# Designing a nanobody against a diguanylate cyclase

Our target is a diguanylate cyclase from *Paludibacterium denitrificans*.

Target sequence: MCNKAHLLFIDLDGFKPINDQLGHEAGDQALIEVARRLKCTVGKNDFIGRLGGDEFVVILTQTTDHEDALSMARTLISAISIPMHILSAKIPRTLGASIGIVAISPGARNSNHDTDRSRSRNVSSETLG

Starting nanobody, numbered sequentially along the chain: QVQLVESGGGVVQPGRSLRLSCAASGSFSIYRVMGWYRQAPGKQRELVASIRVAVDLKNYADSVKGRFTISRDNSKNTMYLQMNSLKPEDTAVYYCYAEYDNDDNLFGFNTEDYWGQGTQVTVSS

Predicted complex (target, then binder):
Amino acid sequence: MCNKAHLLFIDLDGFKPINDQLGHEAGDQALIEVARRLKCTVGKNDFIGRLGGDEFVVILTQTTDHEDALSMARTLISAISIPMHILSAKIPRTLGASIGIVAISPGARNSNHDTDRSRSRNVSSETLG
Amino acid sequence: QVQLVESGGGVVQPGRSLRLSCAASGSFSIYRVMGWYRQAPGKQRELVASIRVAVDLKNYADSVKGRFTISRDNSKNTMYLQMNSLKPEDTAVYYCYAEYDNDDNLFGFNTEDYWGQGTQVTVSS
């Protein structure tokens, strides 16, 4: 079985209103909760990063095919969509997410005649959300 | 210094039910994963069921799907395993398991595993 890395680009839906209506402390709390949910959902061999603002990245290292990555992306969207309690907000807030999926197979096209190896990786993409 | 204490094991006839309990010394909200493993004589310890705590995402071994149900009561810091339609193959010591992520970074993992002492489940005629 050949594992492939999959890169998930995660954009939160509904984050800006939290900042605008409840302030940056509330926004920070929301981002911390999203990070906690991502860490709880992915495997401990996976990687999570924040690109800035309301954007996250996840690297799945244990997926075997594209359907594994799709299943994880759907699970992540569902986890992010669980209502969350933010500071003094009277009603729980709900976020959504849009996830782009890029498959990476670092060794799949090793043999080529071009020195620009970083741009010749196998890459495929799909967006969910 | 996490303590996990299992209870509810015993001897039962095939087709019957048991409910295992695992009391945790701290709040469940601090754990990343909680669950149950089992070990039959001469076999390796295997996952039975787990919960990804923050998102309440449950996972089951194929051999127990449809028969076992993992659940929790956060007010009692107790996790449960409802075991229905028990088979002789379910005979094992059952261990409560918790995984704590001790990483101060939001995006890194530094996990520690905690185990209970185990409770015997025996399914025999």
């Amino acid at each position: 079985m050949c594992n492939k890395a999959h890169l998930l680009f995660i954009d939160l839906d509904g984050f800006k209103p939290i900042n605008d209506q409840l302030g940056h402390e509330a926004g920070d709390q929301a981002l911390i909760e999203v990070a906690r949910r991502l860490k709880c959902t992915v495997g401990k061999n996976d990687f999570i990063g924040r690109l800035g603002g309301d954007e996250f990245v996840v690297i799945l290292t244990q997926t075997t095919d594209h359907e594994d990555a799709l299943s994880m992306a759907r699970t992540l969207i569902s986890a992010i969509s669980i209502p969350m309690h933010i500071l003094s907000a009277k009603i729980p807030r709900t976020l959504g997410a849009s996830i782009g999926i890029v498959a990476i197979s670092p060794g799949a096209r090793n043999s080529n005649h071009d020195t620009d190896r970083s741009r010749s990786r196998n890459v495929s993409s799909e967006t969910l959300g | 210094q996490v303590q996990l204490v299992e209870s509810g094991g015993g001897v039962v006839q095939p087709g019957r039910s048991l409910r295992l309990s695992c009391a945790a010394s701290g709040s469940f909200s601090i754990y990343r994963v909680m669950g149950w493993y089992r070990q039959a004589p001469g076999k390796q310890r295997e996952l039975v069921a787990s919960i990804r705590v923050a998102v309440d995402l449950k996972n089951y071994a194929d051999s127990v799907k449809g028969r076992f149900t993992i659940s929790r009561d956060n007010s009692k810091n107790t996790m449960y395993l409802q075991m229905n339609s028990l088979k002789p193959e379910d005979t094992a010591v059952y261990y409560c398991y918790a995984e704590y992520d001790n990483d101060d970074n939001l995006f890194g993992f530094n996990t520690e595993d905690y185990w209970g002492q185990g409770t015997q489940v025996t399914v025999s005629s």

Every structure and binding effect we discuss is computed, not measured.

## 1. A54P/F109W

If we build A54P/F109W into the starting binder, the target is predicted to find it a far looser partner. Let's see what these residues do beforehand. A54, in CDR2, rests against the target's helical C40, while F109, in CDR3, lies against target K39, V42 and K44, where that helix runs into a loop.

The mutant has no reliable pose, so we have no new contacts to inspect. Proline may strain CDR2, or tryptophan may be too bulky for its site. We keep the starting design as our baseline.

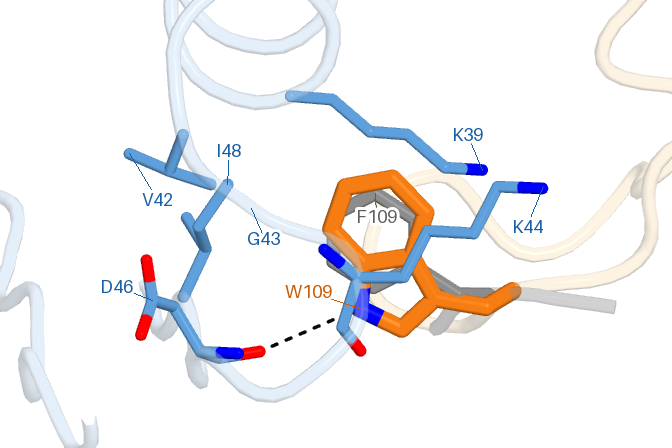
F109W beside target K39, V42, K44 and I48, with the old side chain gray, the new one orange and the target's residues blue. The close-ups each come from a single predicted structure, whose polar contacts are dashed; the text goes by what most predictions agree on, which may be fewer bonds.

## 2. A54L

Relative to the baseline, A54L is predicted to bind better. Where alanine touches only the target's C40, leucine also reaches R37 and I82. Its neighbor on the binder, V55, gives up those same residues and settles against target T75, while binder R52 comes away from C40.

Why might that help? Cysteine, isoleucine and the hydrocarbon stem of arginine make a fairly greasy patch, and leucine plausibly covers it more fully. This is a lone mutation, so we can give it the credit, and we carry it forward.

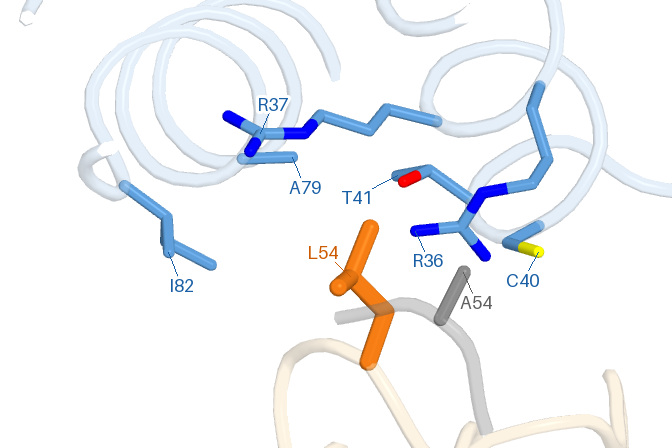
A54L among target R37, C40, A79 and I82.

## 3. F107L/T111V

We expect F107L/T111V, both in CDR3, to leave the stability of the complex about where it is. The binder's F107 lies on target I48 and G49. Leucine keeps G49 and trades I48 for A35, R50 and F56, bridging a helix and the strands next to it. At binder position 111, valine leans on target K44 just as threonine does.

Elsewhere, binder R52 gains a hydrogen bond to the backbone of target T41, but binder E99 loses its salt bridge to K44. Such gains and losses may cancel. The baseline stays as it is.

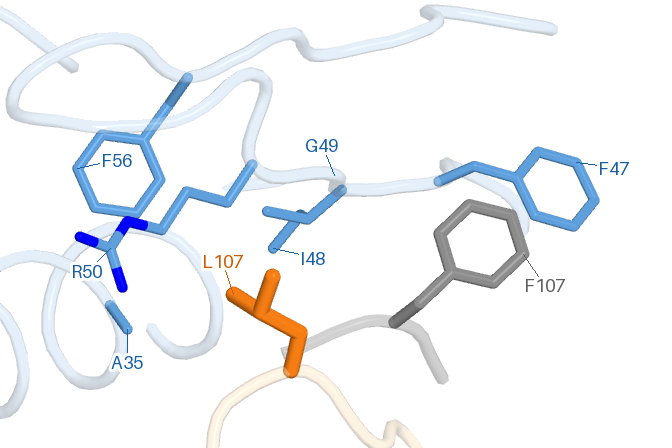
F107L near target A35, I48, G49, R50 and F56.

## 4. D104S

For D104S, the predicted affinity is essentially unaltered. Neither aspartate nor serine at this CDR3 position makes a lasting contact with the target, so the negative charge seems to matter little. Binder R52 again finds the backbone of target T41, with no evident benefit. We keep D104.

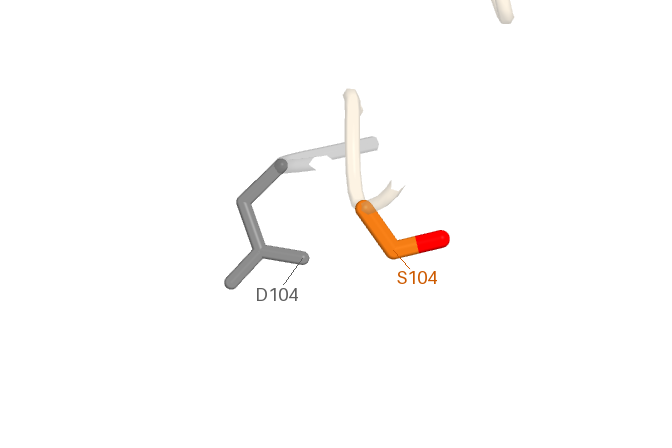
D104S, with the old binder overlaid on the new pose and no target residue near enough to draw.

## 5. D101E/G108S

Put D101E/G108S into CDR3, and the target should, by prediction, find a tighter partner. Both positions face the target's K39. Aspartate 101 already forms a salt bridge with it, and glutamate, one methylene longer, keeps that bridge while also lying against the lysine.

At 108, the binder's backbone hydrogen bond to K39 survives the switch. Serine is less flexible than glycine and might steady the loop. We can't divide the credit between them, and both join the baseline.

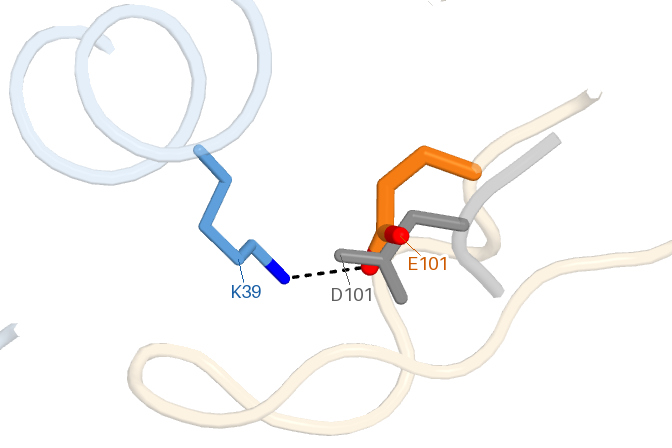
D101E next to target K39.

## 6. L54D/F109Y

Compared with the baseline, L54D/F109Y is predicted to bind far worse, and no trustworthy pose emerges. Remember that the binder's L54 covers target R37, C40 and I82. Aspartate puts a charge on that largely nonpolar patch, and burying a charge is costly.

Tyrosine, meanwhile, adds a hydroxyl to the ring that rests on target K39 and K44. Either mutation could be responsible, and we take neither.

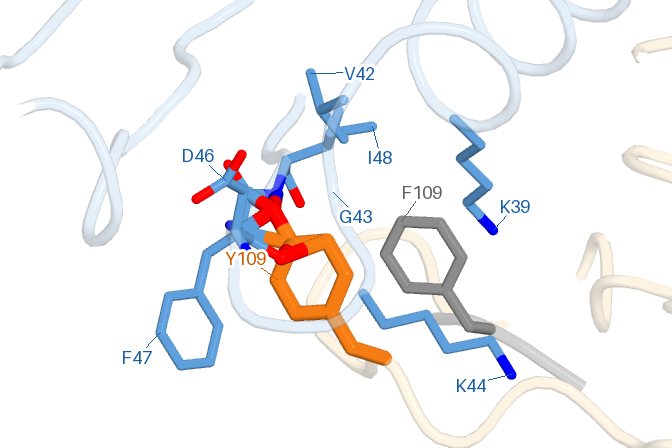
F109Y by target K39, V42, G43, K44 and I48.

## 7. R52P/L106F

R52P/L106F strongly destabilizes the modelled complex, again leaving no dependable pose. In the baseline, the binder's R52 reaches from CDR2 to target C40 and T41, and its L106, in CDR3, sits on the helical residues I32 and A35.

Proline removes a long side chain and a backbone hydrogen bond donor, so it could well distort the base of CDR2. Phenylalanine keeps position 106 hydrophobic but changes its shape. We can't separate these effects, and the baseline stands.

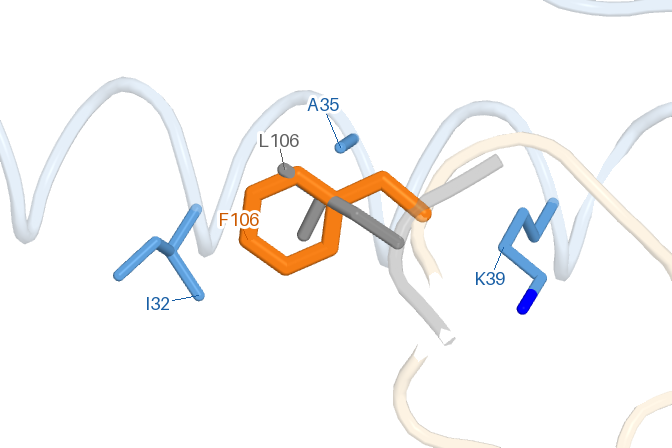
L106F beside target I32, A35 and K39.

## 8. Y31L

With Y31L, the computed affinity is compromised. This CDR1 residue has no persistent contact with the target as either tyrosine or leucine, so direct contacts don't explain the result.

We do see shifts in CDR3. Binder E99 and T111 lose their polar links to target K44, while binder D103 and F109 pick up other contacts. Perhaps the tyrosine helps position the binding loops. We hold on to it.

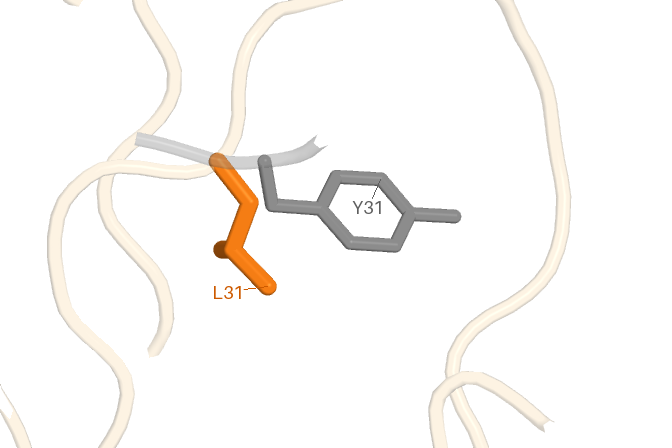
Y31L, with no target residue close enough to be shown.

## 9. R32F

Give the binder R32F, and we predict a much looser partner for the target. This arginine in CDR1 hydrogen bonds to the backbone of target K39 and V42, and it also touches C40. Phenylalanine lies against K39 and C40 but cannot make those hydrogen bonds.

Think about the end of a helix: its exposed backbone carbonyls need donors, and arginine supplies them along with a favorable positive charge. Losing that is the likely reason for the drop. R32 stays.

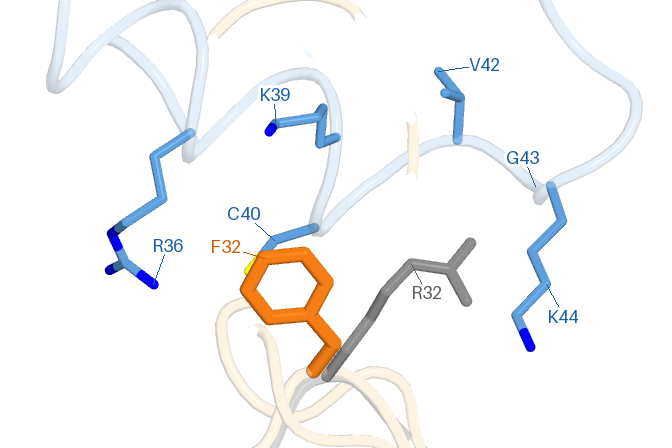
R32F near target K39, C40, V42 and G43.

## 10. L106W/F107L

Against the baseline, L106W/F107L is expected to bind better. Leucine 106 touches only the target's I32 and A35. Tryptophan keeps those, extends to L31, R50 and F56, and adds a backbone hydrogen bond to K39. Next door, leucine 107 meets the same target residues as phenylalanine: A35, I48, G49, R50 and F56.

The broad indole ring seems well suited to this mostly hydrophobic surface between helix and strands. Still, the smaller neighbor may be what gives it room, so the credit goes to the pair. We adopt both.

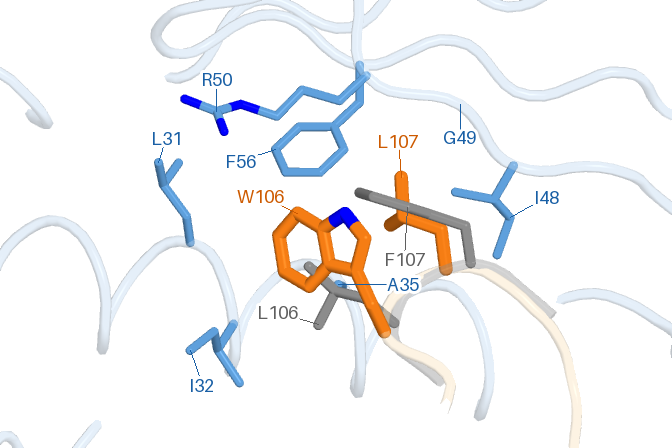
L106W/F107L against target L31, I32, A35, I48, R50 and F56.

## 11. D103S/F109I

In the model, D103S/F109I leaves the complex about as stable as before. In CDR3, aspartate 103 rests against target R36, whereas serine only grazes K39. Isoleucine 109 keeps the phenylalanine's contacts with target K39, K44 and I48 but loses G43.

Binder W106 also loses its backbone hydrogen bond, and L107 slips off target A35 and I48. Even so, a branched nonpolar side chain appears tolerable at 109, at least in this pairing. The baseline is unchanged.

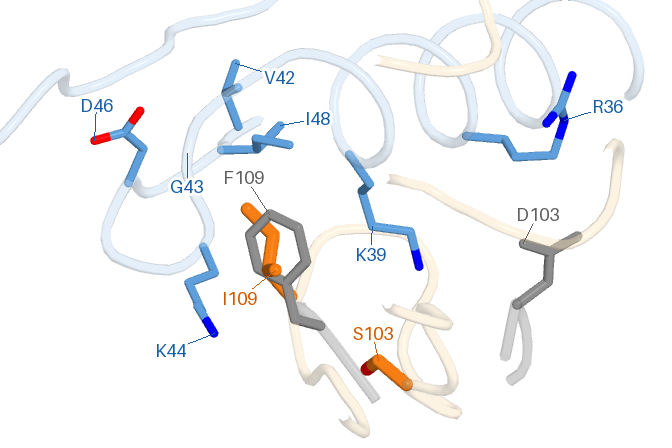
D103S/F109I with target R36, K39, G43, K44 and I48.

## 12. Y31L/E101D

Predicted affinity falls with Y31L/E101D. The binder's position 31 still has no stable hold on the target. Aspartate 101 retains the salt bridge to target K39 but no longer lies along the lysine.

Binder R32, W106 and L107 each lose a contact, while D103 and D113 gain polar ones. Since Y31L is already unfavorable alone, we can't say how much the shorter acid costs. Neither goes forward.

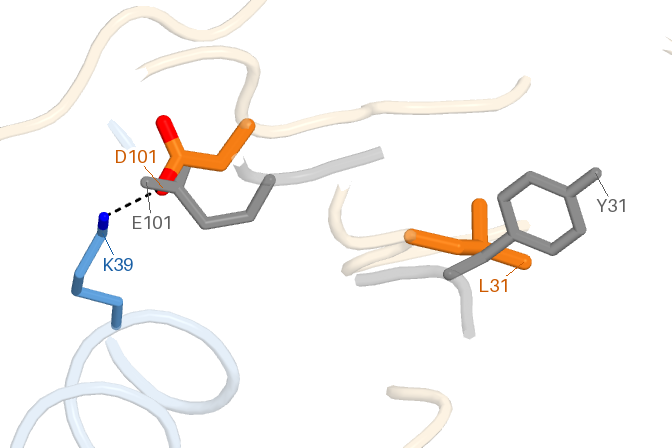
Y31L/E101D, with target K39 drawn.

## 13. D56N/F109Y

If we introduce D56N/F109Y, the target is expected to find a far looser partner, and the model offers no convincing pose. The binder's D56, in CDR2, has no regular contact with the target, whereas F109 nestles against target K39, G43, K44 and I48.

That makes tyrosine our main suspect. Every mutant with tyrosine or tryptophan here loses its pose, which suggests little room for a larger or more polar ring. Each carries a second mutation, though, so this remains an inference. We keep the baseline.

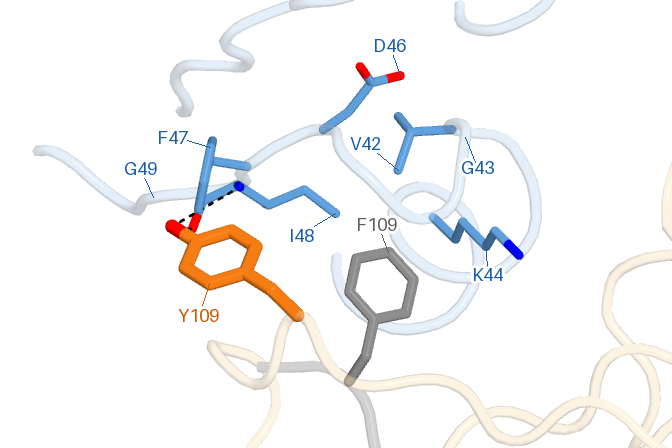
F109Y among target V42, G43, K44, D46 and I48.

## 14. D103S/T111V

Relative to the baseline, D103S/T111V is predicted to bind better. Binder position 103 leaves target R36, and its new serine hydrogen bonds to K39. Valine 111 gives up threonine's hydrogen bond to target K44 but stays against that lysine. The salt bridge to K44 passes from binder E99 to D113, and binder V55 and L107 each shed a contact.

Notice that we have met both mutations in other pairs, with no predicted gain. The extra bond to K39 may help, but the benefit seems to depend on context. Both enter the baseline.

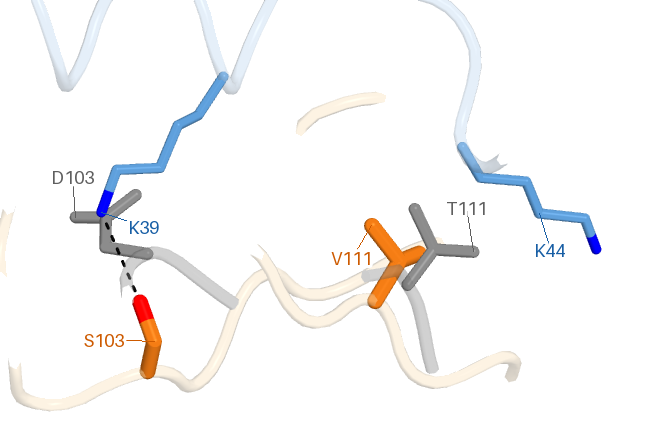
D103S/T111V near target K39 and K44, with the old binder overlaid on the new pose.

## 15. L57G/S103P

L57G/S103P is computed to destabilize the complex. In CDR2, leucine 57 just brushes target T75, and glycine loses even that. Proline 103 has no hydroxyl, so the hydrogen bond to target K39 fades to a glancing touch.

Binder V55, E99 and L107 regain earlier contacts, apparently without making up the difference. The missing bond, a floppier CDR2 or a constrained CDR3 could each contribute. We leave both mutations behind.

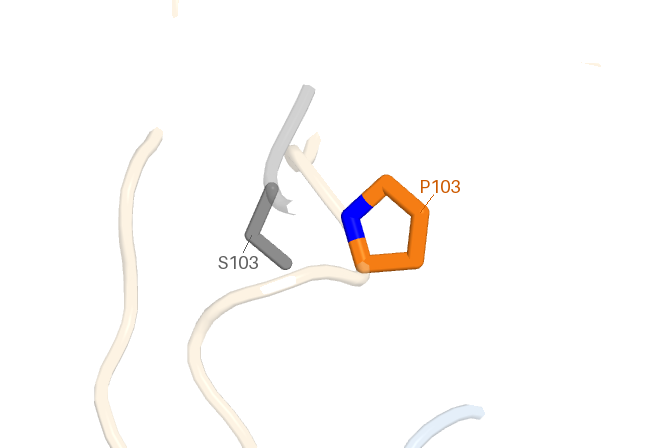
S103P, with the old binder overlaid on the new pose and no target residue within drawing range.

## 16. E101D/S108I

For E101D/S108I, the expected affinity is compromised. Aspartate again keeps the salt bridge to target K39 while losing glutamate's snug contact. Isoleucine 108 preserves its backbone hydrogen bond, but binder S103 and W106 both lose theirs to K39, and L107 shifts from target R50 to F56.

The shorter acid, the bulkier isoleucine or both may disturb the way CDR3 wraps this lysine. The baseline holds.

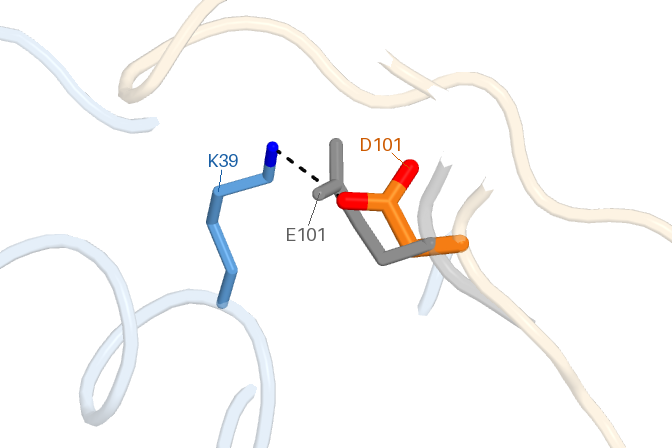
E101D alongside target K39.

## What this target wants

Our best design is mutant 14, carrying A54L, D101E, D103S, L106W, F107L, G108S and T111V. It has a confidently modelled interface and is predicted to bind far better than the starting nanobody.

Final sequence: QVQLVESGGGVVQPGRSLRLSCAASGSFSIYRVMGWYRQAPGKQRELVASIRVLVDLKNYADSVKGRFTISRDNSKNTMYLQMNSLKPEDTAVYYCYAEYENSDNWLSFNVEDYWGQGTQVTVSS

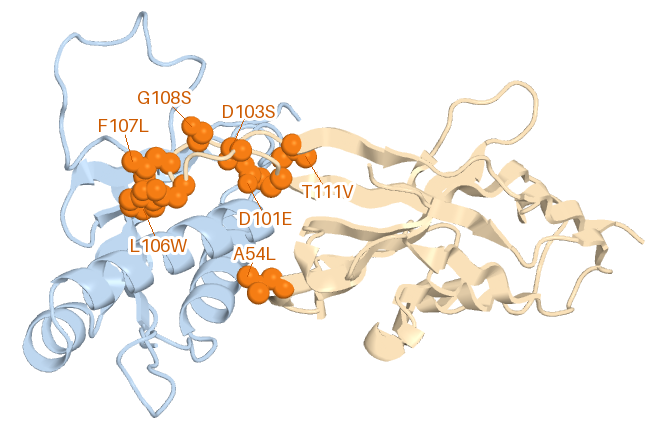
The whole final complex, with the target pale blue, the binder pale orange and the side chains that differ from the start as orange spheres.

So what do the predictions favor? First, they favor polar partners around the target's K39. The binder offers glutamate at 101 for a salt bridge, serine at 103 for a hydrogen bond, and backbone bonds from N105, W106 and S108. Arginine at 32 ties down the target's backbone at K39 and V42, and R52 does so at T41.

Second, they favor nonpolar side chains that fit. Leucine at 54 covers target R37, C40, A79 and I82. Tryptophan at 106, paired with leucine at 107, spans the surface from target L31 and A35 to R50 and F56. The binder's F109 and V111 lie against target K44, with D113 supplying the opposite charge.

Finally, the predictions argue against swapping the binder's R32 for phenylalanine, or Y31 for leucine, even though that tyrosine has no steady contact with the target. With less certainty, since these mutations come in pairs, they also discourage tyrosine or tryptophan at 109, aspartate at 54 or 101, isoleucine at 108, glycine at 57, and proline at 52, 54 or 103.